# Fitting a nanobody to the loops of a DUF2911 protein

A site built mostly from loops poses a mixed chemical problem. Its exposed backbone needs hydrogen-bond partners, while the aromatic and aliphatic side chains next to it need shelter from water. The site here lay on a DUF2911 domain-containing protein from Flavobacteriales, and the binder was a nanobody.

The target: MKKLLFALCISASALGFAQDYSVPAASPRQKVEQQFSMSKISIDYGRPGVKGRKIFGELVPYGQVWRAGANSSTKITFGQSVNFGGKTVPAGTYGLFIIPTEKEWKVILNKDFQQWGAYTYDPKQDVVDVTVPVNKLADKQEWFEITLNPTDENSGNLVIKWDMAEAEVALKPAKLDAVIKISDKLKEIKKIETDAAKAKS

The starting nanobody: EVQLVESGGGLVQPGRSLTLSCAASGSDFDLYISGWYRQAPGKQRELVAAIGDGRTYYADSVKGRFTISRDNAKNSIYLQMNSLRPEDTALYYCARHNIIIVGYSYWGQGTQVTVSS

Computed backbone of the complex, before any changes:
């Protein structure tokens, strides 16, 4: 009993140490998962730092395809069909790319989201693109950042920031009326489950 | 300008091992992820293994047999190839890919690996 409990504690600690340690990354990777409408949106991307460099116009030349991240492709996964900046995108996983200019960013969703491929971009694989204005930040965003900011229960803004630049893409359900109908049915199912649980207690 | 030089290829019998090396010139190690690719005659070039950002990737066909590693001090990457099979016969290339911009990649000239009796 005593030796078995001691061995179990040691095993859990050893596994924790072995799994948790790595060499610090120059561009740390982040995975974000957020509730959106009746599903989830997740974003998996690398976060490069400015590190005293000039970014837009130099490290990221205008007119060139930018990974909107670092290393492996920036991936965005929609758990339901969405309206992405006014255009419909089916549920699924997409690579996110940007072609920046000084005043606007062309934000592209592409079927190719391979992490480790040739780091290629084939415009024939584009699902949608939307052009959004670039806003100037008051304070430098040192580490590249993508966030999803809710605007209501079913909508939000995808916000992309680096250095002194910010851009936003509006996100909504592809068909709100369908979402409402499905949500109502899910609420009915939840009530049945809750009523059954109370009947047993 | 980045130049990549592969070495370590050769003719080996099935079941043996080889270590490929790729030495790089240039200083912007943080701006590139490194990979090994191979191309057999009449086939498309395929990614075999990649390393960068504290992570590694292996193609299913080599997983468990091949190991990629990096030595930043020597500005080099390595591919340890164990339990070689005839289907591993190919011209092996190392490559560096810009981690920020699409299309900024450098390739070596390749080193031949031949696995046969």
């Amino acid at each position: 009993m005593k030796k078995l409990l001691f061995a179990l504690c040691i095993s859990a600690s050893a596994l924790g140490f072995a799994q948790d340690y790595s060499v610090p990354a120059a561009s740390p990777r982040q995975k974000v998962e957020q509730q959106f409408s009746m599903s989830k949106i997740s974003i998996d991307y690398g976060r490069p730092g400015v590190k005293g460099r000039k970014i837009f116009g130099e490290l990221v030349p205008y007119g060139q395809v930018w990974r909107a991240g670092a290393n492996s492709s920036t991936k965005i996964t929609f758990g339901q069909s969405v309206n992405f900046g006014g255009k419909t995108v089916p549920a699924g996983t997409y690579g996110l790319f940007i072609i920046p200019t000084e005043k606007e960013w062309k934000v592209i969703l592409n079927k190719d989201f391979q992490q480790w491929g040739a780091y290629t971009y084939d415009p024939k694989q584009d699902v949608v693109d939307v052009t959004v204005p670039v806003n100037k930040l008051a304070d430098k965003q040192e580490w590249f950042e993508i966030t999803l900011n809710p605007t209501d229960e079913n909508s939000g803004n995808l916000v992309i920031k680096w250095d002194m630049a910010e851009a936003e893409v509006a996100l909504k359900p592809a068909k709100l009326d369908a979402v409402i109908k499905i949500s109502d049915k899910l609420k009915e199912i939840k009530k049945i489950e809750t009523d059954a649980a109370k009947a047993k207690s | 300008e980045v130049q990549l030089v592969e070495s370590g290829g050769g003719l080996v019998q099935p079941g043996r091992s080889l270590t490929l090396s790729c030495a790089a010139s240039g200083s912007d190690f943080d701006l590139y992820i490194s990979g090994w690719y191979r191309q057999a005659p009449g086939k498309q070039r395929e990614l075999v293994a990649a390393i960068g950002d504290g992570r590694t990737y292996y193609a299913d066909s080599v997983k468990g047999r091949f190991t990629i590693s990096r030595d930043n001090a020597k500005n080099s990457i390595y591919l340890q190839m164990n339990s070689l099979r005839p289907e591993d016969t190919a011209l092996y290339y190392c490559a560096r890919h810009n981690i920020i911009i699409v299309g900024y990649s450098y390739w070596g000239q390749g080193t031949q690996v031949t696995v046969s009796s």

Numbering runs sequentially along each chain and follows no antibody scheme. All the structures and outcomes are a model's predictions, plausible but untested by experiment. Each round edited the best nanobody so far, the parent sequence.

## Round 1: methionine in place of Asp53

With methionine in place of Asp53 in CDR2, predicted affinity fell sharply. The aspartate had rested against the target's Ala25 and hydrogen-bonded to its Asn71, whereas the edited nanobody could not be placed reliably. A short, polar side chain probably suited this spot better than a long, greasy one.

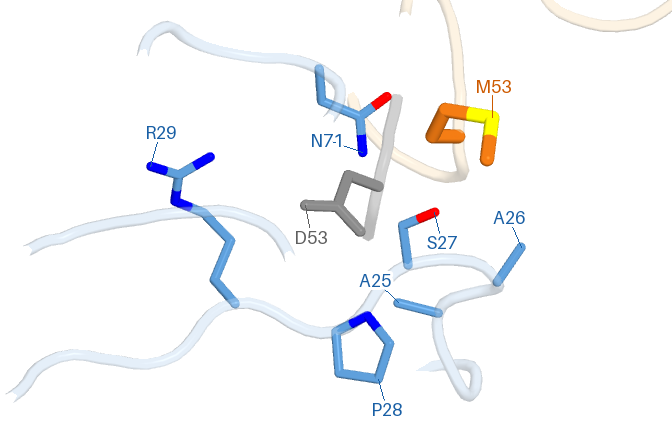
Methionine (orange) in place of Asp53 (gray), with target residues in blue, including Ala25, Ala26 and Asn71. The close-ups each come from a single predicted structure, whose polar contacts are dashed; the discussion ignores those that don't recur across predictions.

## Round 2: asparagine in place of Tyr57

Asparagine in place of Tyr57 in CDR2 ranked about the same and was not kept. Like the ring, the amide lay against the target's Trp116, and it added a hydrogen bond to that residue's backbone, perhaps offsetting the lost aromatic surface.

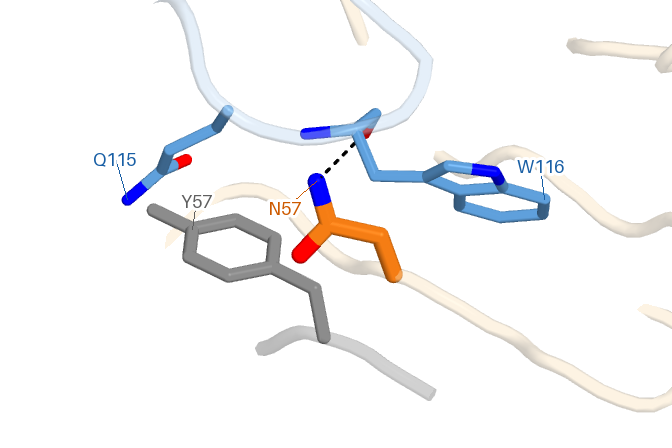
Asparagine in place of Tyr57, with the target's Gln115 and Trp116.

## Round 3: serine in place of Asp53, tyrosine in place of His97, glycine in place of Val102

These edits to CDR2 and CDR3 brought a large predicted loss, and no dependable complex emerged. Val102 had nestled among the target's Val65, Phe97, Thr120 and Tyr121, a space glycine cannot fill, but the other edits could also have been responsible.

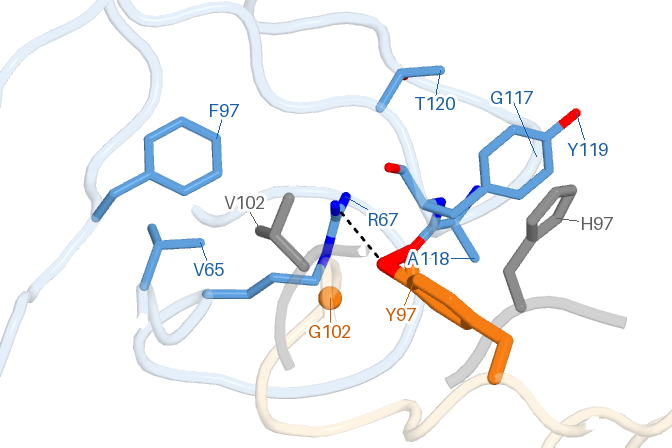
Glycine in place of Val102 and tyrosine in place of His97, with the target's Val65, Phe97 and Tyr119.

## Round 4: valine in place of Ile101

Valine in place of Ile101 in CDR3 was computed to be favorable and entered the parent sequence. One carbon smaller, it still touched the target's Val60 and Pro61 but no longer reached Trp66. The contacts alone did not explain the gain.

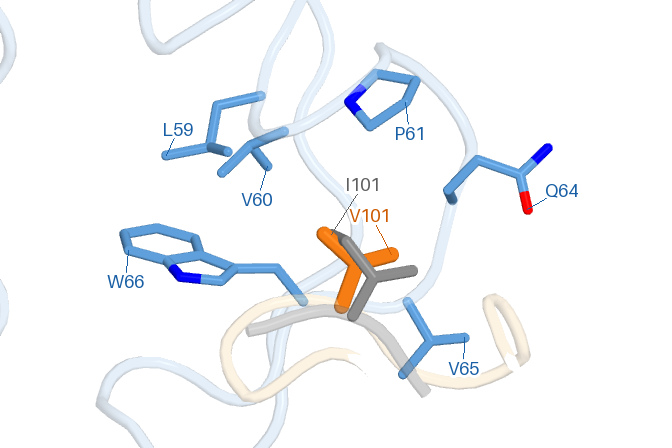
Valine in place of Ile101, with the target's Val60, Pro61 and Trp66.

## Round 5: isoleucine in place of His97

Predicted affinity held steady with isoleucine in place of His97 in CDR3, and histidine stayed. Either side chain leaned on the target's Tyr119, suggesting that this contact did not require a polar ring.

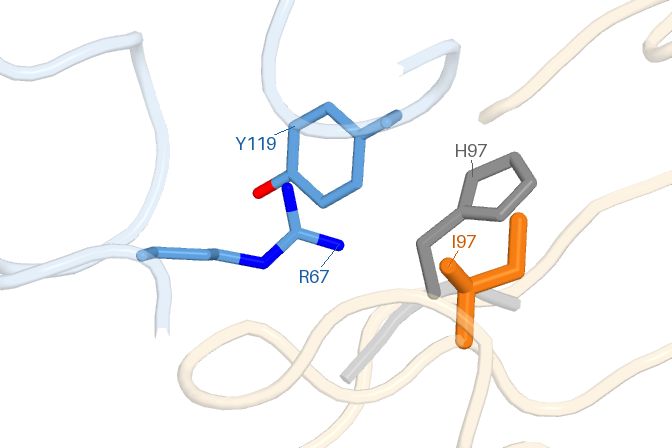
Isoleucine in place of His97, with the target's Arg67 and Tyr119.

## Round 6: lysine in place of Tyr104

Lysine in place of Tyr104 in CDR3 ranked better and was carried forward. Tyrosine had only grazed the target's Pro61 and Gln64, and lysine found no lasting partner. The benefit may have been indirect: the binder's His97 now met the target's Gly117 and Ala118, and its Val102 met the target's Thr120, although other contacts lapsed.

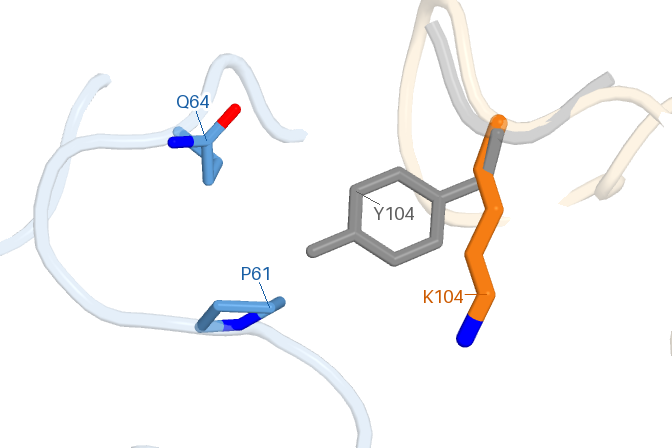
Lysine in place of Tyr104, with the target's Pro61 and Gln64.

## Round 7: isoleucine in place of Leu31 and of Arg55, asparagine in place of Tyr57

Together these edits were computed to be unfavorable. In CDR1, leucine had sat against the target's Leu59, which isoleucine merely brushed. In CDR2, position 55 moved from the target's Trp116 to Asn71, while position 57 stayed on Trp116. Looser hydrophobic packing may have contributed, but no edit could be singled out.

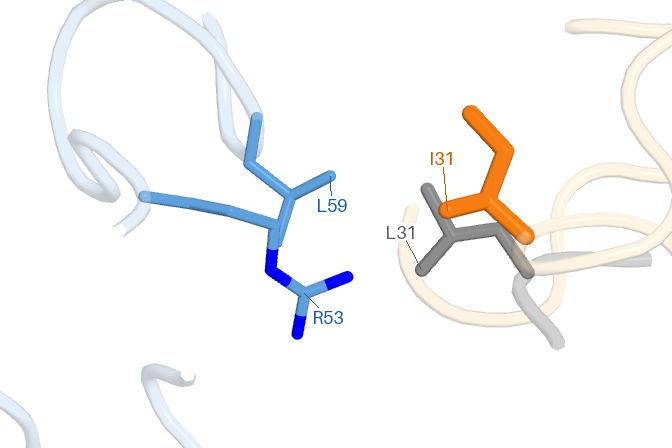
Isoleucine in place of Leu31, with the target's Arg53 and Leu59.

## Round 8: serine in place of Asn98

Serine in place of Asn98 in CDR3 gave a predicted loss. Neither residue did more than skim the target's Tyr119. However, the neighboring His97 lost its hold on the target's Gly117 and Ala118, so asparagine may have helped to shape the loop.

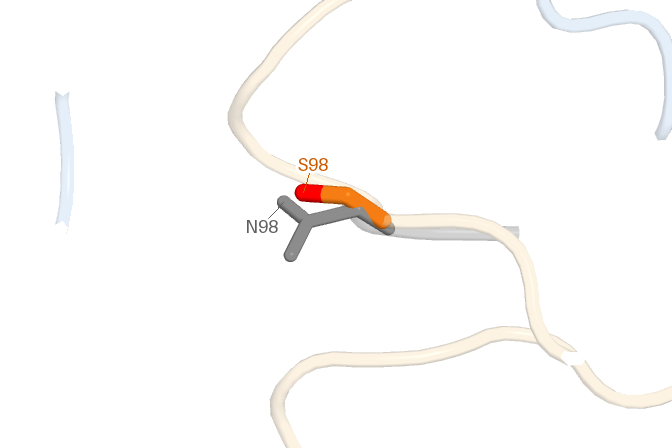
Serine in place of Asn98, with no target residue near enough to be drawn.

## Round 9: lysine in place of Gly52, valine in place of Ile99, leucine in place of Ile100

Predicted affinity rose, and all three edits joined the parent sequence. In CDR3, Leu100 kept isoleucine's contacts with the target's Pro48, Ala70 and Trp162 and also reached Leu59 and Val60. Val99 preserved the backbone hydrogen bonds to the target's Arg67 and Asn71, while position 52 in CDR2 remained peripheral.

Nearby, the binder's Arg55 gained a hydrogen bond to the backbone of the target's Val23, and its Asp53 lost the bond to the target's Asn71. Leucine's branching may have fitted the hydrophobic pocket better, though that edit was not tested alone.

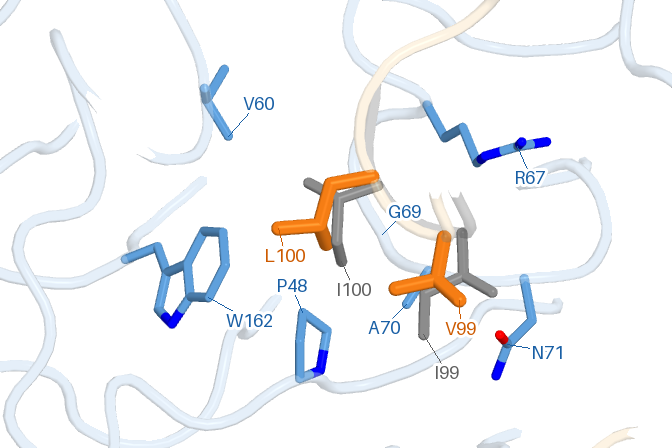
Leucine in place of Ile100 and valine in place of Ile99, with the target's Pro48, Val60, Asn71 and Trp162.

## Round 10: glutamate in place of Leu100

Glutamate in place of Leu100 ranked far worse. Leucine had been lodged among nonpolar target side chains, and with glutamate no trustworthy binding arrangement appeared. The likely obstacle was the cost of stripping water from a charge to bury it there.

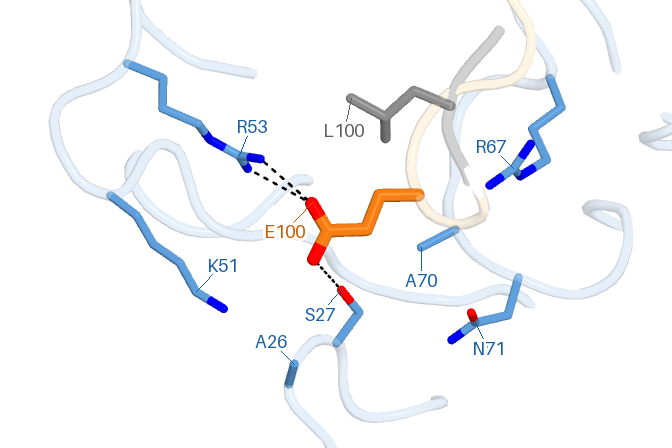
Glutamate in place of Leu100, with the target's Arg53, Arg67, Ala70 and Asn71.

## Round 11: isoleucine in place of Arg55

On its own, isoleucine in place of Arg55 was a predicted loss. Arginine had lain against the target's Ala25 and hydrogen-bonded to Ser22 and the Val23 backbone. Isoleucine only grazed the target's Trp116, and its lack of side-chain donors plausibly explained the result.

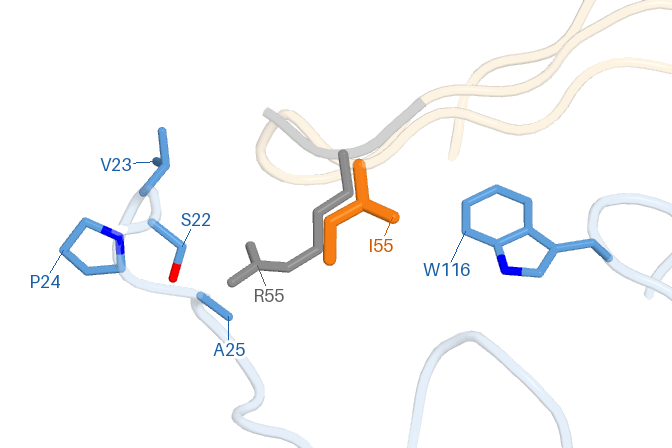
Isoleucine in place of Arg55, with the target's Ser22, Val23, Ala25 and Trp116.

## Round 12: tyrosine in place of Arg55

With tyrosine in place of Arg55, predicted affinity fell. Tyrosine kept the hydrogen bond to the target's Val23 backbone but gave up Ser22 and Ala25. A hydroxyl on a rigid ring apparently could not match arginine's flexible reach and broad donor group.

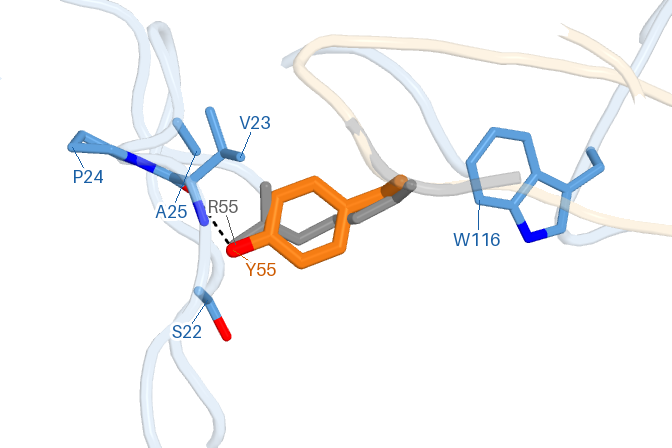
Tyrosine in place of Arg55, with the target's Ser22, Val23 and Ala25.

## Round 13: serine in place of Asn98, threonine in place of Val99, isoleucine in place of Val102

This CDR3 combination ranked worse. Ser98 lost the backbone hydrogen bond to the target's Arg67, Thr99 retained valine's contacts, and Ile102 added contact with that same arginine. Elsewhere, the binder's Ile33 parted from the target's Asn71 and Trp116, and its Tyr37 lost a hydrogen bond to the target's Ala118. These losses seemed to outweigh even a new salt bridge between the binder's Asp30 and the target's Arg53.

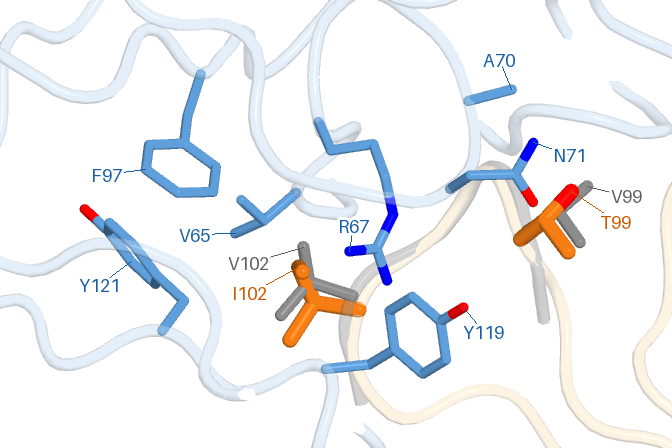
Isoleucine in place of Val102 and threonine in place of Val99, with the target's Val65, Arg67, Asn71 and Phe97.

## Round 14: asparagine in place of Tyr57, serine in place of Asn98, threonine in place of Val99

The set was computed to be unfavorable. Unlike tyrosine, Asn57 had no stable contact with the target's Trp116 this time. Ser98 again lost the bond to the target's Arg67, while Thr99 behaved like valine. Serine was a reasonable suspect after round 8, but the others may have shared the cost.

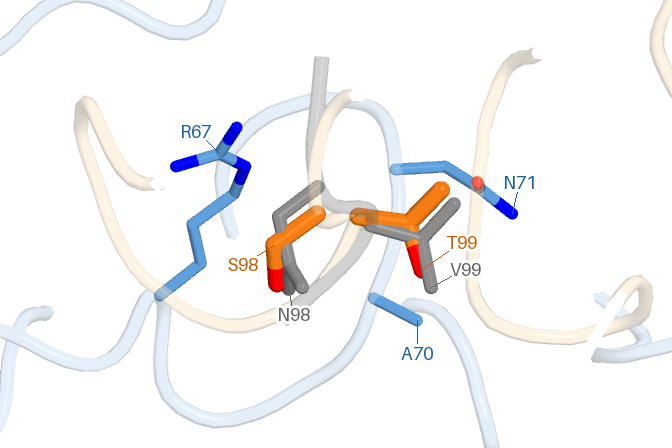
Threonine in place of Val99 and serine in place of Asn98, with the target's Arg67, Ala70 and Asn71.

## Round 15: isoleucine in place of Asp53, methionine in place of His97, arginine in place of Leu100

Predicted affinity fell steeply, and the nanobody's position became uncertain. Asp53 and His97 had hydrogen-bonded to the target backbone at Ala26 and Ala118, respectively, and Leu100 had filled the nonpolar pocket. Removing those polar groups while introducing a charge at position 100 probably mismatched the site, though the effects could not be separated.

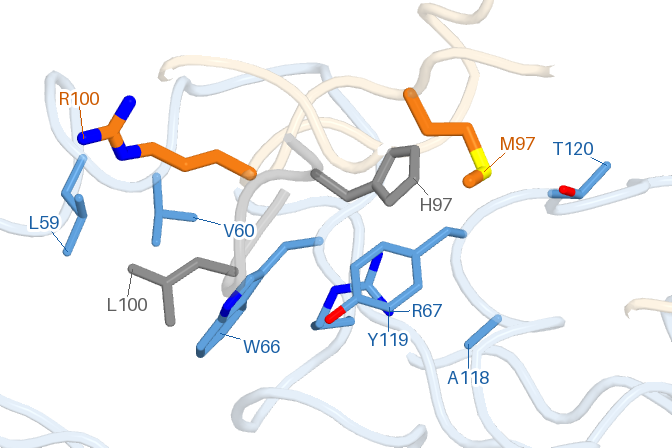
Arginine in place of Leu100 and methionine in place of His97, with the target's Leu59, Val60, Ala118 and Tyr119.

## Round 16: histidine in place of Lys52

Histidine in place of Lys52 ranked worse. It formed a hydrogen bond to the target's Asn71, which lysine had scarcely reached. Yet the binder's Tyr37 and Arg55 lost their bonds to the target backbone, and its Ile33 left the target's Trp116. The new bond may have come at the expense of the surrounding fit.

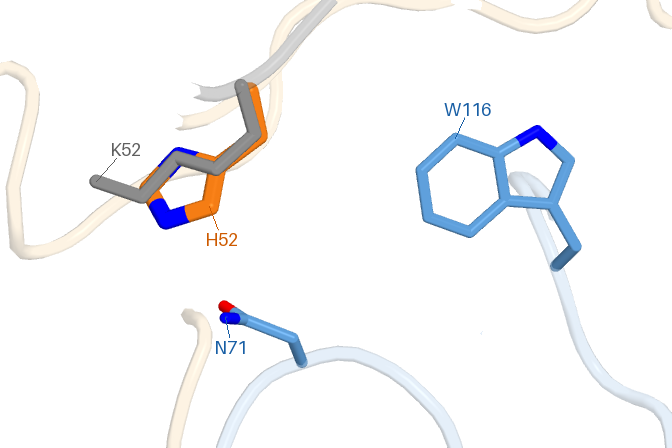
Histidine in place of Lys52, with the target's Asn71 and Trp116.

## The edits carried forward

The best design came from round 9 and ranked far better than the start, with moderate confidence in its predicted interface. It carried lysine in place of Gly52 and of Tyr104, valine in place of Ile99 and of Ile101, and leucine in place of Ile100.

Its sequence: EVQLVESGGGLVQPGRSLTLSCAASGSDFDLYISGWYRQAPGKQRELVAAIKDGRTYYADSVKGRFTISRDNAKNSIYLQMNSLRPEDTALYYCARHNVLVVGKSYWGQGTQVTVSS

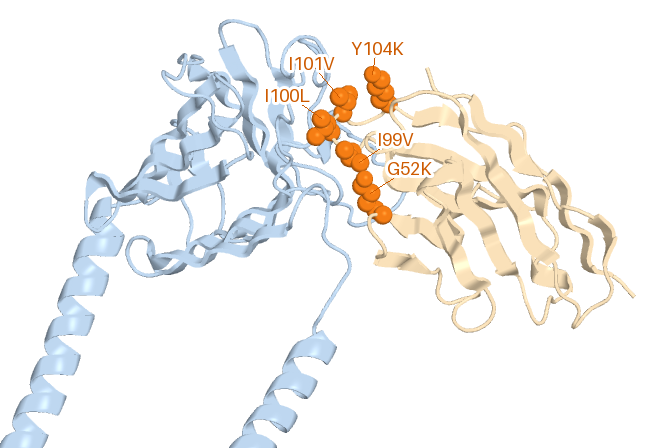
The whole final complex, with the target in pale blue, the binder in pale orange and side chains that differ from the start as orange spheres.

## What this target wants from a binder

The predictions favored a CDR3 whose backbone, at positions 98 to 100 and 102, hydrogen-bonded to the target's Val65, Arg67 and Asn71. Aliphatic side chains completed that fit, with leucine at 100 in the target pocket around Pro48 and Trp162, valine at 102 beside the target's Phe97 and Tyr121, and valine preferred to isoleucine at 101.

Around this core, they favored polar side chains able to reach the target backbone, especially aspartate at 53 and arginine at 55. The binder's Ile33, Leu47 and Tyr57 covered the target's Trp116, and positions 57 and 97 each tolerated a lone substitution.

The predictions argued against charge at 100, serine at 98, histidine at 52, and replacing Asp53 or Arg55. They also cautioned against judging an edit by one new hydrogen bond or salt bridge when established contacts were lost elsewhere.